A lone phenylalanine, the only one in the target sequence, sat in a long loop beside a patch of helical surface. Loop and patch together formed the binding site on this LuxR family transcriptional regulator from an unclassified Sphingomonas.

Target sequence: MANVENQAVVLTQRETQVLTLVSDGYSAKEIAKRICIAPRTVERHIENIRLKVRARNRAHMVTCALTLGLMATPIRFMPLATQQDVHPLLYSTL

Starting minibinder, 65 residues: MSEAEKYIKFFARLMRTIKRLMKEEEESGEESDEEDSKETKKEMKKLLEQLKYQMEQLIKEQLNQ

In silico complex, binder last:
């Protein structure tokens, strides 16, 4: 639905795999061992993911990816463009 | 109920990972852009609160069936 070309946030299968392991707390070296690739290649995947989600750092990258629905997890979070009918700002300001 | 436990465990692990990654950035960075780092942390906090809210709604919906 929000996969129009303007959004252009599409991860490869390998990038999704790497992102999931980063979110589980694995280092690049640990990821490299787990999926049998060079650590430098893992670092490149992480950097590509970070750039794709427009994150400033790895913590930000994981957060952005979750809100964009890019992670292969058993939990499906809705994108932040959700229907929150009750807005605290509406009650507190106006 | 077991779905609710999965959501809670996932979020707890996620928060632990996010905290560790932020700590690693502070230790490795020469803080060449500390003001951007503070703004990024504020954005992340907002996003994590929104994720927490969505998780709570999913748990509530599961209990209602």
């Amino acid at each position: 639905m929000a996969n129009v070309e303007n959004q252009a946030v599409v991860l490869t299968q390998r990038e999704t795999q790497v992102l999931t392991l980063v979110s589980d707390g694995y280092s690049a070296k640990e990821i490299a061992k787990r999926i049998c690739i060079a650590p430098r290649t893992v670092e490149r995947h992480i950097e590509n993911i970070r750039l794709k989600v427009r994150a400033r750092n790895r913590a930000h990258m994981v957060t952005c990816a979750l809100t964009l629905g890019l992670m292969a997890t058993p939990i499906r979070f809705m994108p932040l463009a959700t229907q929150q009918d009750v807005h605290p700002l509406l009650y507190s300001t106006l | 109920m077991s779905e609710a436990e999965k959501y809670i465990k996932f979020f707890a692990r996620l928060m632990r990972t996010i905290k560790r990654l932020m700590k690693e950035e502070e230790e490795s960075g020469e803080e060449s852009d500390e003001e951007d780092s503070k703004e990024t942390k504020k954005e992340m906090k907002k996003l994590l609160e929104q994720l927490k809210y969505q998780m709570e709604q999913l748990i509530k919906e599961q209990l209602n069936q």

The binder laid two helices across the site, from that phenylalanine, target F77, over target L66 and A59 to a polar edge at target R56. Nothing was measured: the structures were predictions, and every effect on binding was computed from their interfaces. Each candidate introduced mutations into the incumbent, the best binder so far, and was compared with it.

## Candidate 1: M44A and L58F

In the binder's second helix, M44 rested on target A59 and H60, while L58 grazed target I75. Together, M44A and L58F were predicted to weaken binding greatly. No reliable pose emerged, so a cavity at position 44 was only a plausible explanation.

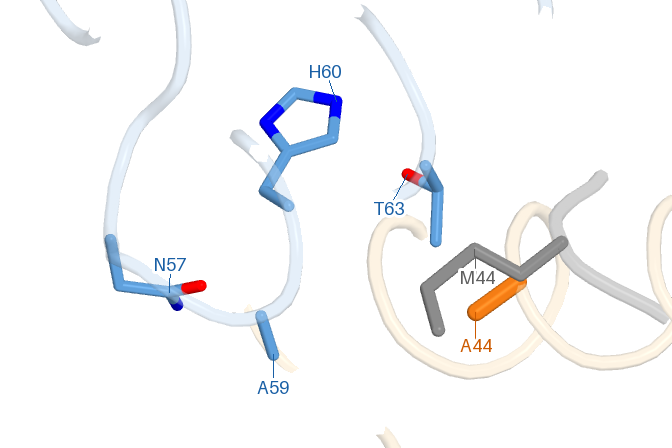
M44A is shown near target N57, A59, H60 and T63, with the old side chain gray, the new one orange and target residues blue. These views use one predicted model apiece and draw its polar contacts as dashes; the text counts only contacts that most of the models share.

## Candidate 2: R13H and Y53Q

Binder R13 formed a salt bridge with target D24, whereas Y53 had no regular partner. With R13H and Y53Q, predicted binding was about the same. The histidine only brushed D24, suggesting that the bridge itself was dispensable.

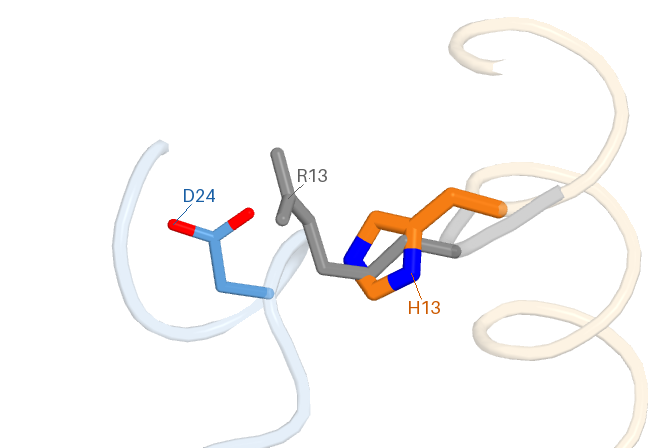
R13H is shown beside target D24.

## Candidate 3: I18W

I18W replaced a first-helix isoleucine lying against target A59 and V62. This candidate was predicted to bind more weakly. The tryptophan kept only A59, the pose moved, and binder L14 and M44 lost packing. The indole was probably too bulky for the space.

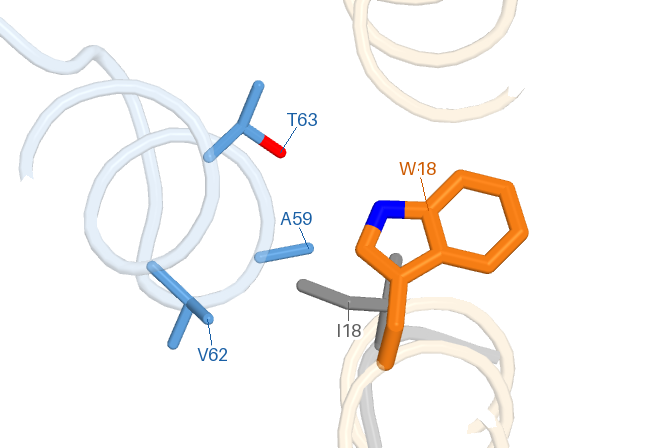
I18W is shown with target A59, V62 and T63.

## Candidate 4: L51W

Binder L51 touched target L66 and F77, and L51W left predicted binding essentially unchanged. The ring kept L66 and exchanged F77 for T63, apparently an even trade, so the incumbent stayed.

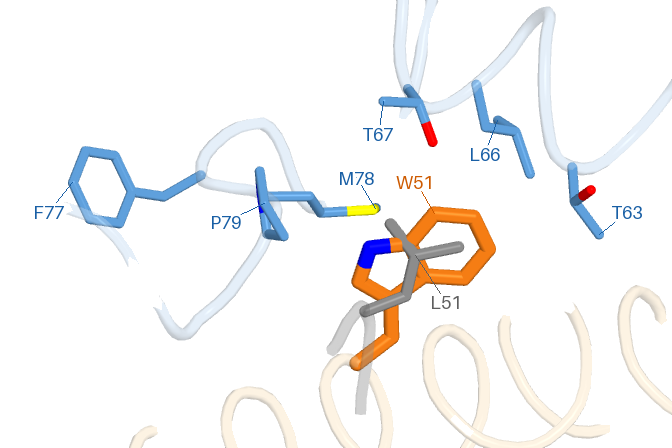
L51W appears among target T63, L66, T67 and F77.

## Candidate 5: R13A

R13A removed the binder arginine that paired with target D24, and was predicted to weaken binding. Alanine scarcely reached target S23, and binder Q54 stopped packing against target M78. Since histidine had been tolerated, side-chain size may have mattered more here than charge.

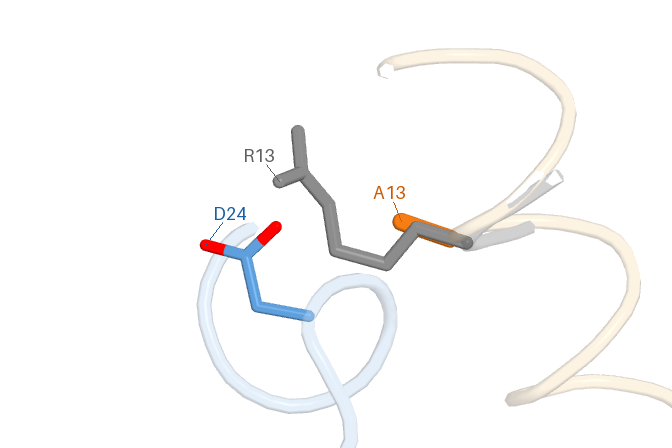
R13A is shown next to target D24.

## Candidate 6: L47Y and Q50N

Binder L47 lay on target T63 and T67, and Q50 on target L80. L47Y with Q50N made no appreciable difference to predicted binding. The tyrosine met T63 and L66, while the asparagine had no stable partner; gains and losses may have cancelled.

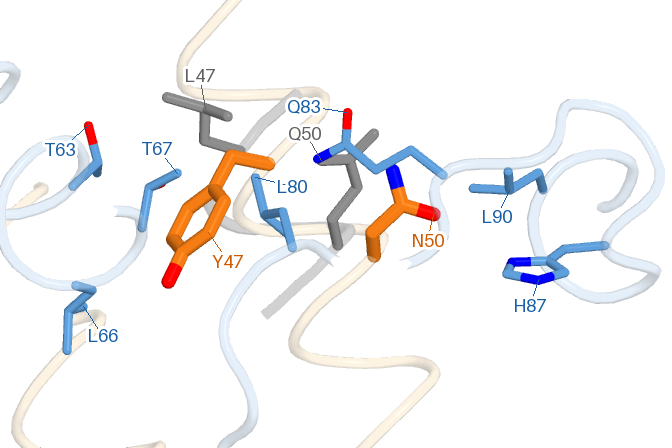
L47Y and Q50N appear with target T63, L66, T67 and L80.

## Candidate 7: E31P and M44I

E31P changed a binder loop residue with no lasting target contact, and M44I the methionine on target A59 and H60. The pair was predicted to strengthen binding, and both were carried forward. Isoleucine kept the same partners and proline had none, so contacts did not explain the gain. A stiffer loop or a less flexible side chain could have contributed.

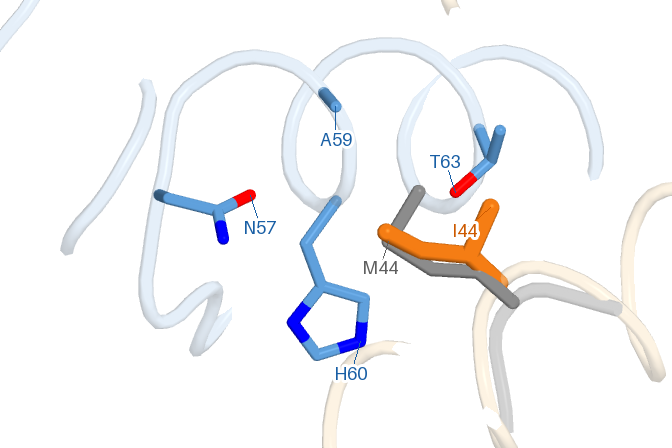
M44I is shown near target A59, H60 and T63, with the old binder laid onto the new pose.

## Candidate 8: Y7G

Y7G removed a first-helix ring that leaned on target I75. The candidate was predicted to bind more tightly and became the incumbent. Glycine only skimmed target P74 and I75, but the binder resettled: its L14 gained target S23 and M71, and its I44 gained target T63, while its I18, L47 and L48 gave up some packing. Removing the ring probably allowed a better overall fit.

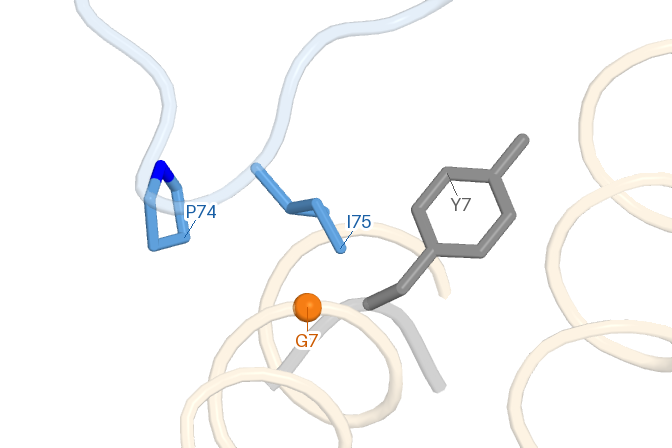
Y7G is shown beside target P74 and I75.

## Candidate 9: F11E and L21M

Binder F11 lay against target I75 and F77, and L21 against target R58 and A59. Much weaker binding was predicted for F11E with L21M. Methionine added target V22 and V62, but glutamate held no contact, and binder K6 and L14 lost packing. Putting a charge beside the hydrophobic loop was the likelier cause, though neither mutation was tried alone.

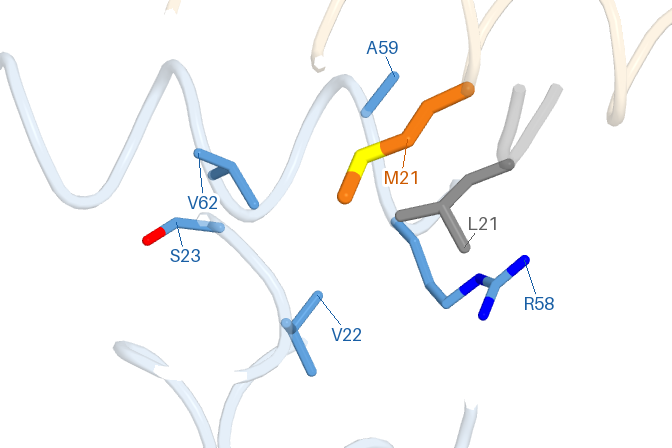
L21M appears among target V22, R58, A59 and V62.

## Candidate 10: E25D

E25D took one methylene from the binder glutamate resting on target N57. It was predicted to weaken binding sharply. Aspartate actually gained a hydrogen bond to N57, but binder K6 left target P74, and binder L14 left target S23 and M71. The shorter reach may have pulled the helix out of its preferred seating.

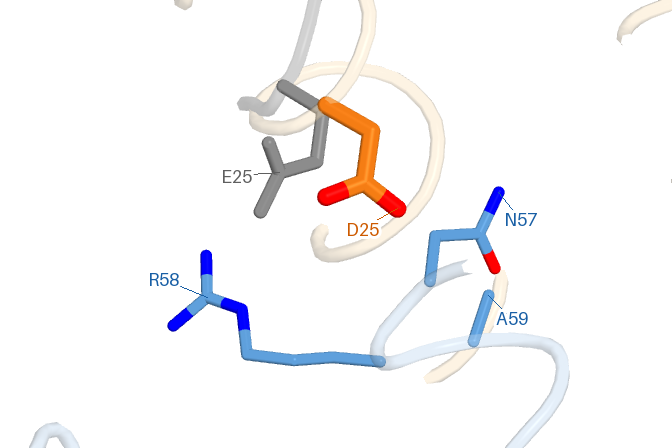
E25D is shown with target N57, R58 and A59.

## Candidate 11: I44S and Q50I

Binder I44 covered target A59, H60 and T63, while Q50 met target F77 and L80. With I44S and Q50I, the design was predicted to bind far more weakly. Serine hardly reached H60 and T63, and the new isoleucine found no consistent partner. Lost hydrophobic packing at position 44 was a reasonable suspect, but the two effects could not be separated.

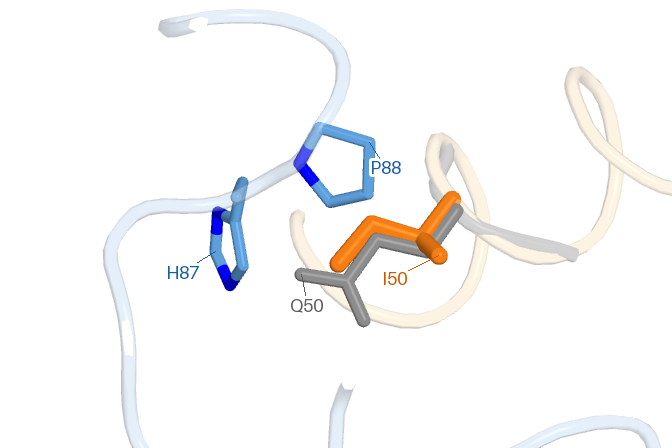
Q50I is shown with target H87 and P88, with the old binder laid onto the new pose.

## Candidate 12: F10N

The ring of binder F10 sat on target T73 and P74. F10N was predicted to weaken binding. Asparagine retained only P74, and binder Q50 lost target F77. A small amide presumably covered this loop less well than a broad nonpolar face.

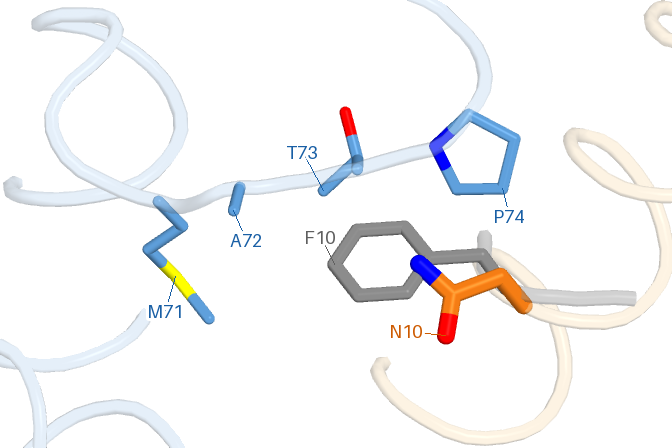
F10N appears beside target M71, A72, T73 and P74.

## Candidate 13: I44R

I44R put a charge where the binder's isoleucine contacted target A59, H60 and T63. Predicted binding was far weaker. Arginine made no persistent contact, and binder L47 and Q50 came off target F77. This single mutation suggested that the patch needed nonpolar filling and could not readily bury a long, charged group.

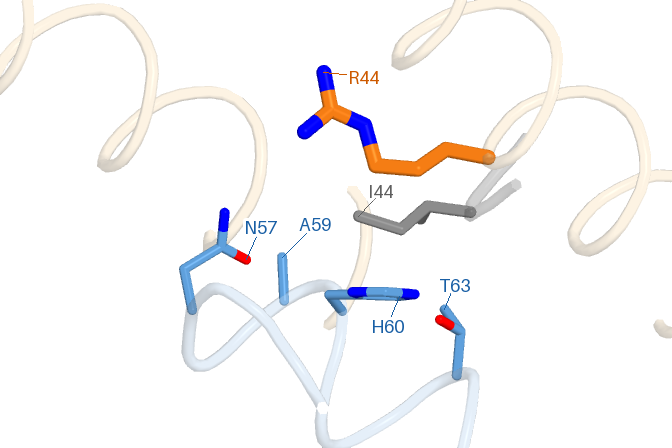
I44R is shown near target N57, A59, H60 and T63.

## Candidate 14: T17Q and I18L

Binder T17 hydrogen-bonded to the backbone of target S23 and touched G25, while binder I18 met target V62 and T63. T17Q and I18L together were predicted to weaken binding. Glutamine added contact with target D24 but lost the hydrogen bond, and leucine traded T63 for A59. Either change might have disturbed the fit, as binder L14 also lost packing.

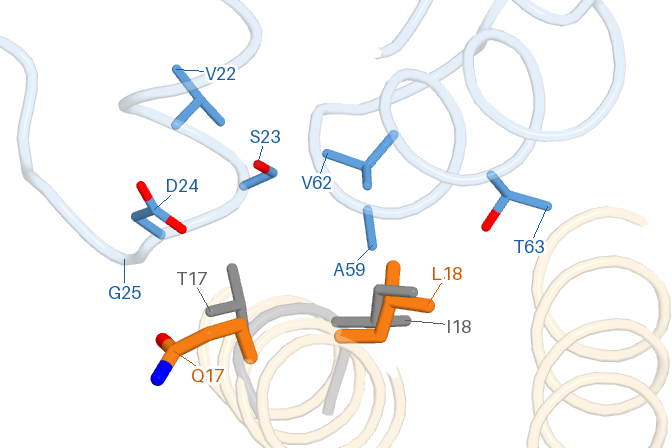
T17Q and I18L appear with target S23, D24, G25, A59, V62 and T63.

## Candidate 15: Q54N

Binder Q54 lay against target F77 and hydrogen-bonded to the backbone on either side, at R76 and M78. Q54N was predicted to bind much more weakly. Asparagine still touched F77, but both bonds disappeared and the pose changed. The amide probably needed glutamine's full length to reach the backbone.

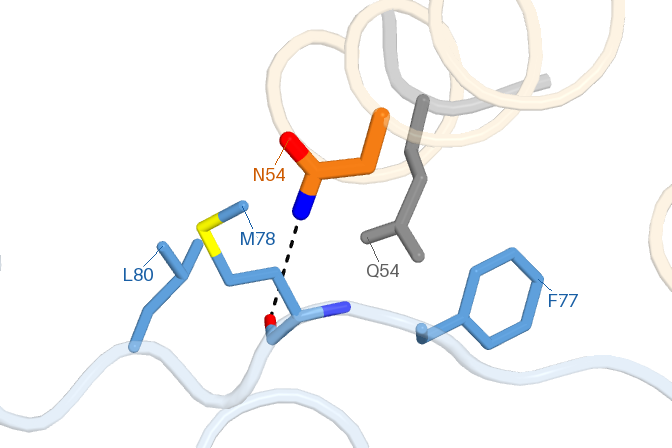
Q54N is shown with target F77, M78 and L80, with the old binder laid onto the new pose.

## Candidate 16: Q50A

Q50A trimmed the binder glutamine on target F77 and L80 to a methyl group. Tighter binding was predicted, and the mutation was kept. Alanine retained both partners and added target P79, while binder Q54 gained packing with target M78, and binder E3 with target I75. A small, helix-favoring residue seemingly let the loop lie closer.

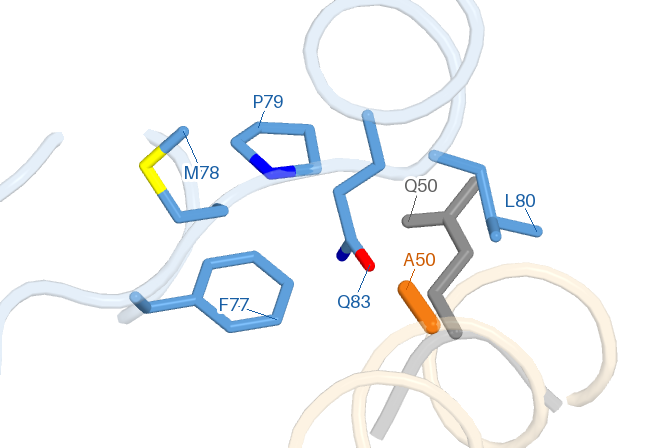
Q50A appears beside target F77, M78, P79 and L80.

## Candidate 17: E25D

In the new incumbent, binder E25 still rested on target N57. Here too, E25D was predicted to weaken binding greatly. Aspartate kept N57, but the binder moved, and its E3, K6 and F11 lost contacts with the target loop despite gains elsewhere. The repetition supported the idea that length mattered at this position.

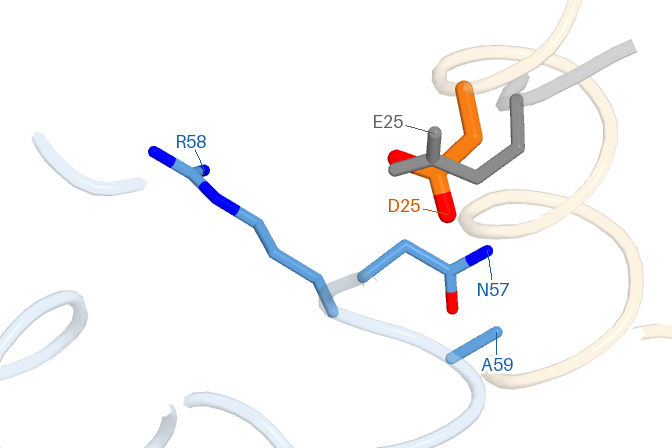
E25D is shown beside target N57, R58 and A59.

## Candidate 18: K46R

Binder K46 had no sustained contact with the target, and K46R left predicted binding about where it was. Arginine found no partner either, as might be expected of a conservative exchange outside the interface, and it was not adopted.

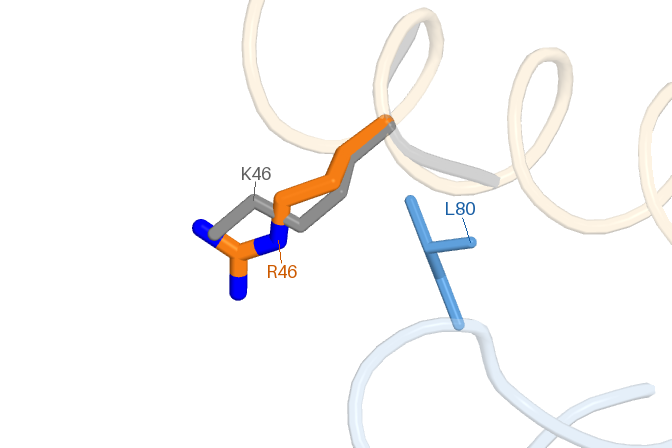
K46R is shown with target L80.

## Candidate 19: D36V

Binder D36 packed against target R56 and formed a salt bridge with it. D36V was predicted to bind far more weakly. Valine still touched the arginine but could not pair with its charge, and the pose changed, costing binder E3, F11 and L14 contacts while others formed. The bridge had probably held this end of the binder in register.

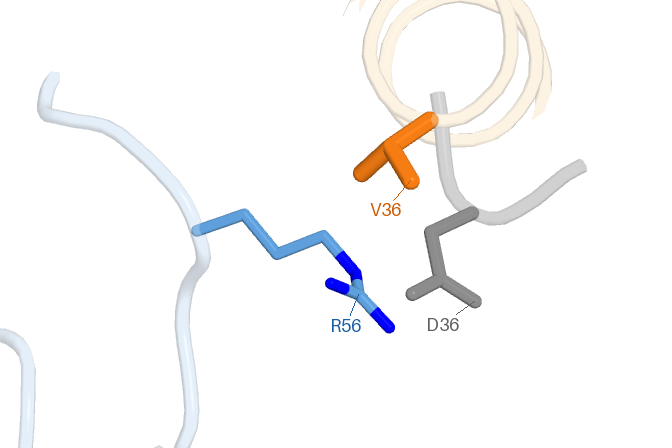
D36V is shown beside target R56.

## The final design

The best design was candidate 16, which carried Y7G, E31P, M44I and Q50A. It was predicted to bind far more tightly than the starting binder, with a confidently modelled interface.

Final sequence: MSEAEKGIKFFARLMRTIKRLMKEEEESGEPSDEEDSKETKKEIKKLLEALKYQMEQLIKEQLNQ

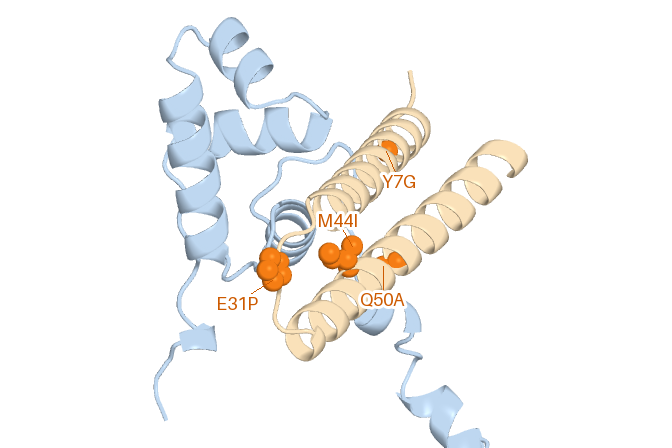
The final complex is shown with the target pale blue, the binder pale orange and the side chains that differ from the start as orange spheres.

## What this target wanted from a binder

The predictions favored a core of medium-sized hydrophobic side chains, with binder L14, I18, I44, L47 and L51 covering the target surface from A59 to L66. Position 44 accepted methionine or isoleucine, whereas arginine fared very poorly, as did the paired mutations that included alanine or serine there. Tryptophan was tolerated at position 51 but disfavored at 18.

Along the target loop around F77, they favored small residues at binder positions 7 and 50, phenylalanine at 10 and, less certainly, phenylalanine at 11. Trimming a side chain could improve the modelled fit when other residues then gained contact.

The favored polar residues had a particular reach or charge: binder Q54 for the backbone of target R76 and M78, binder E25 against target N57, and binder D36 opposite target R56. Binder T17 was probably worth keeping for its bond to the target S23 backbone, along with something larger than alanine at position 13. The predictions argued strongly against shortening binder Q54 or E25, even by one methylene, and against giving up the salt bridge to target R56.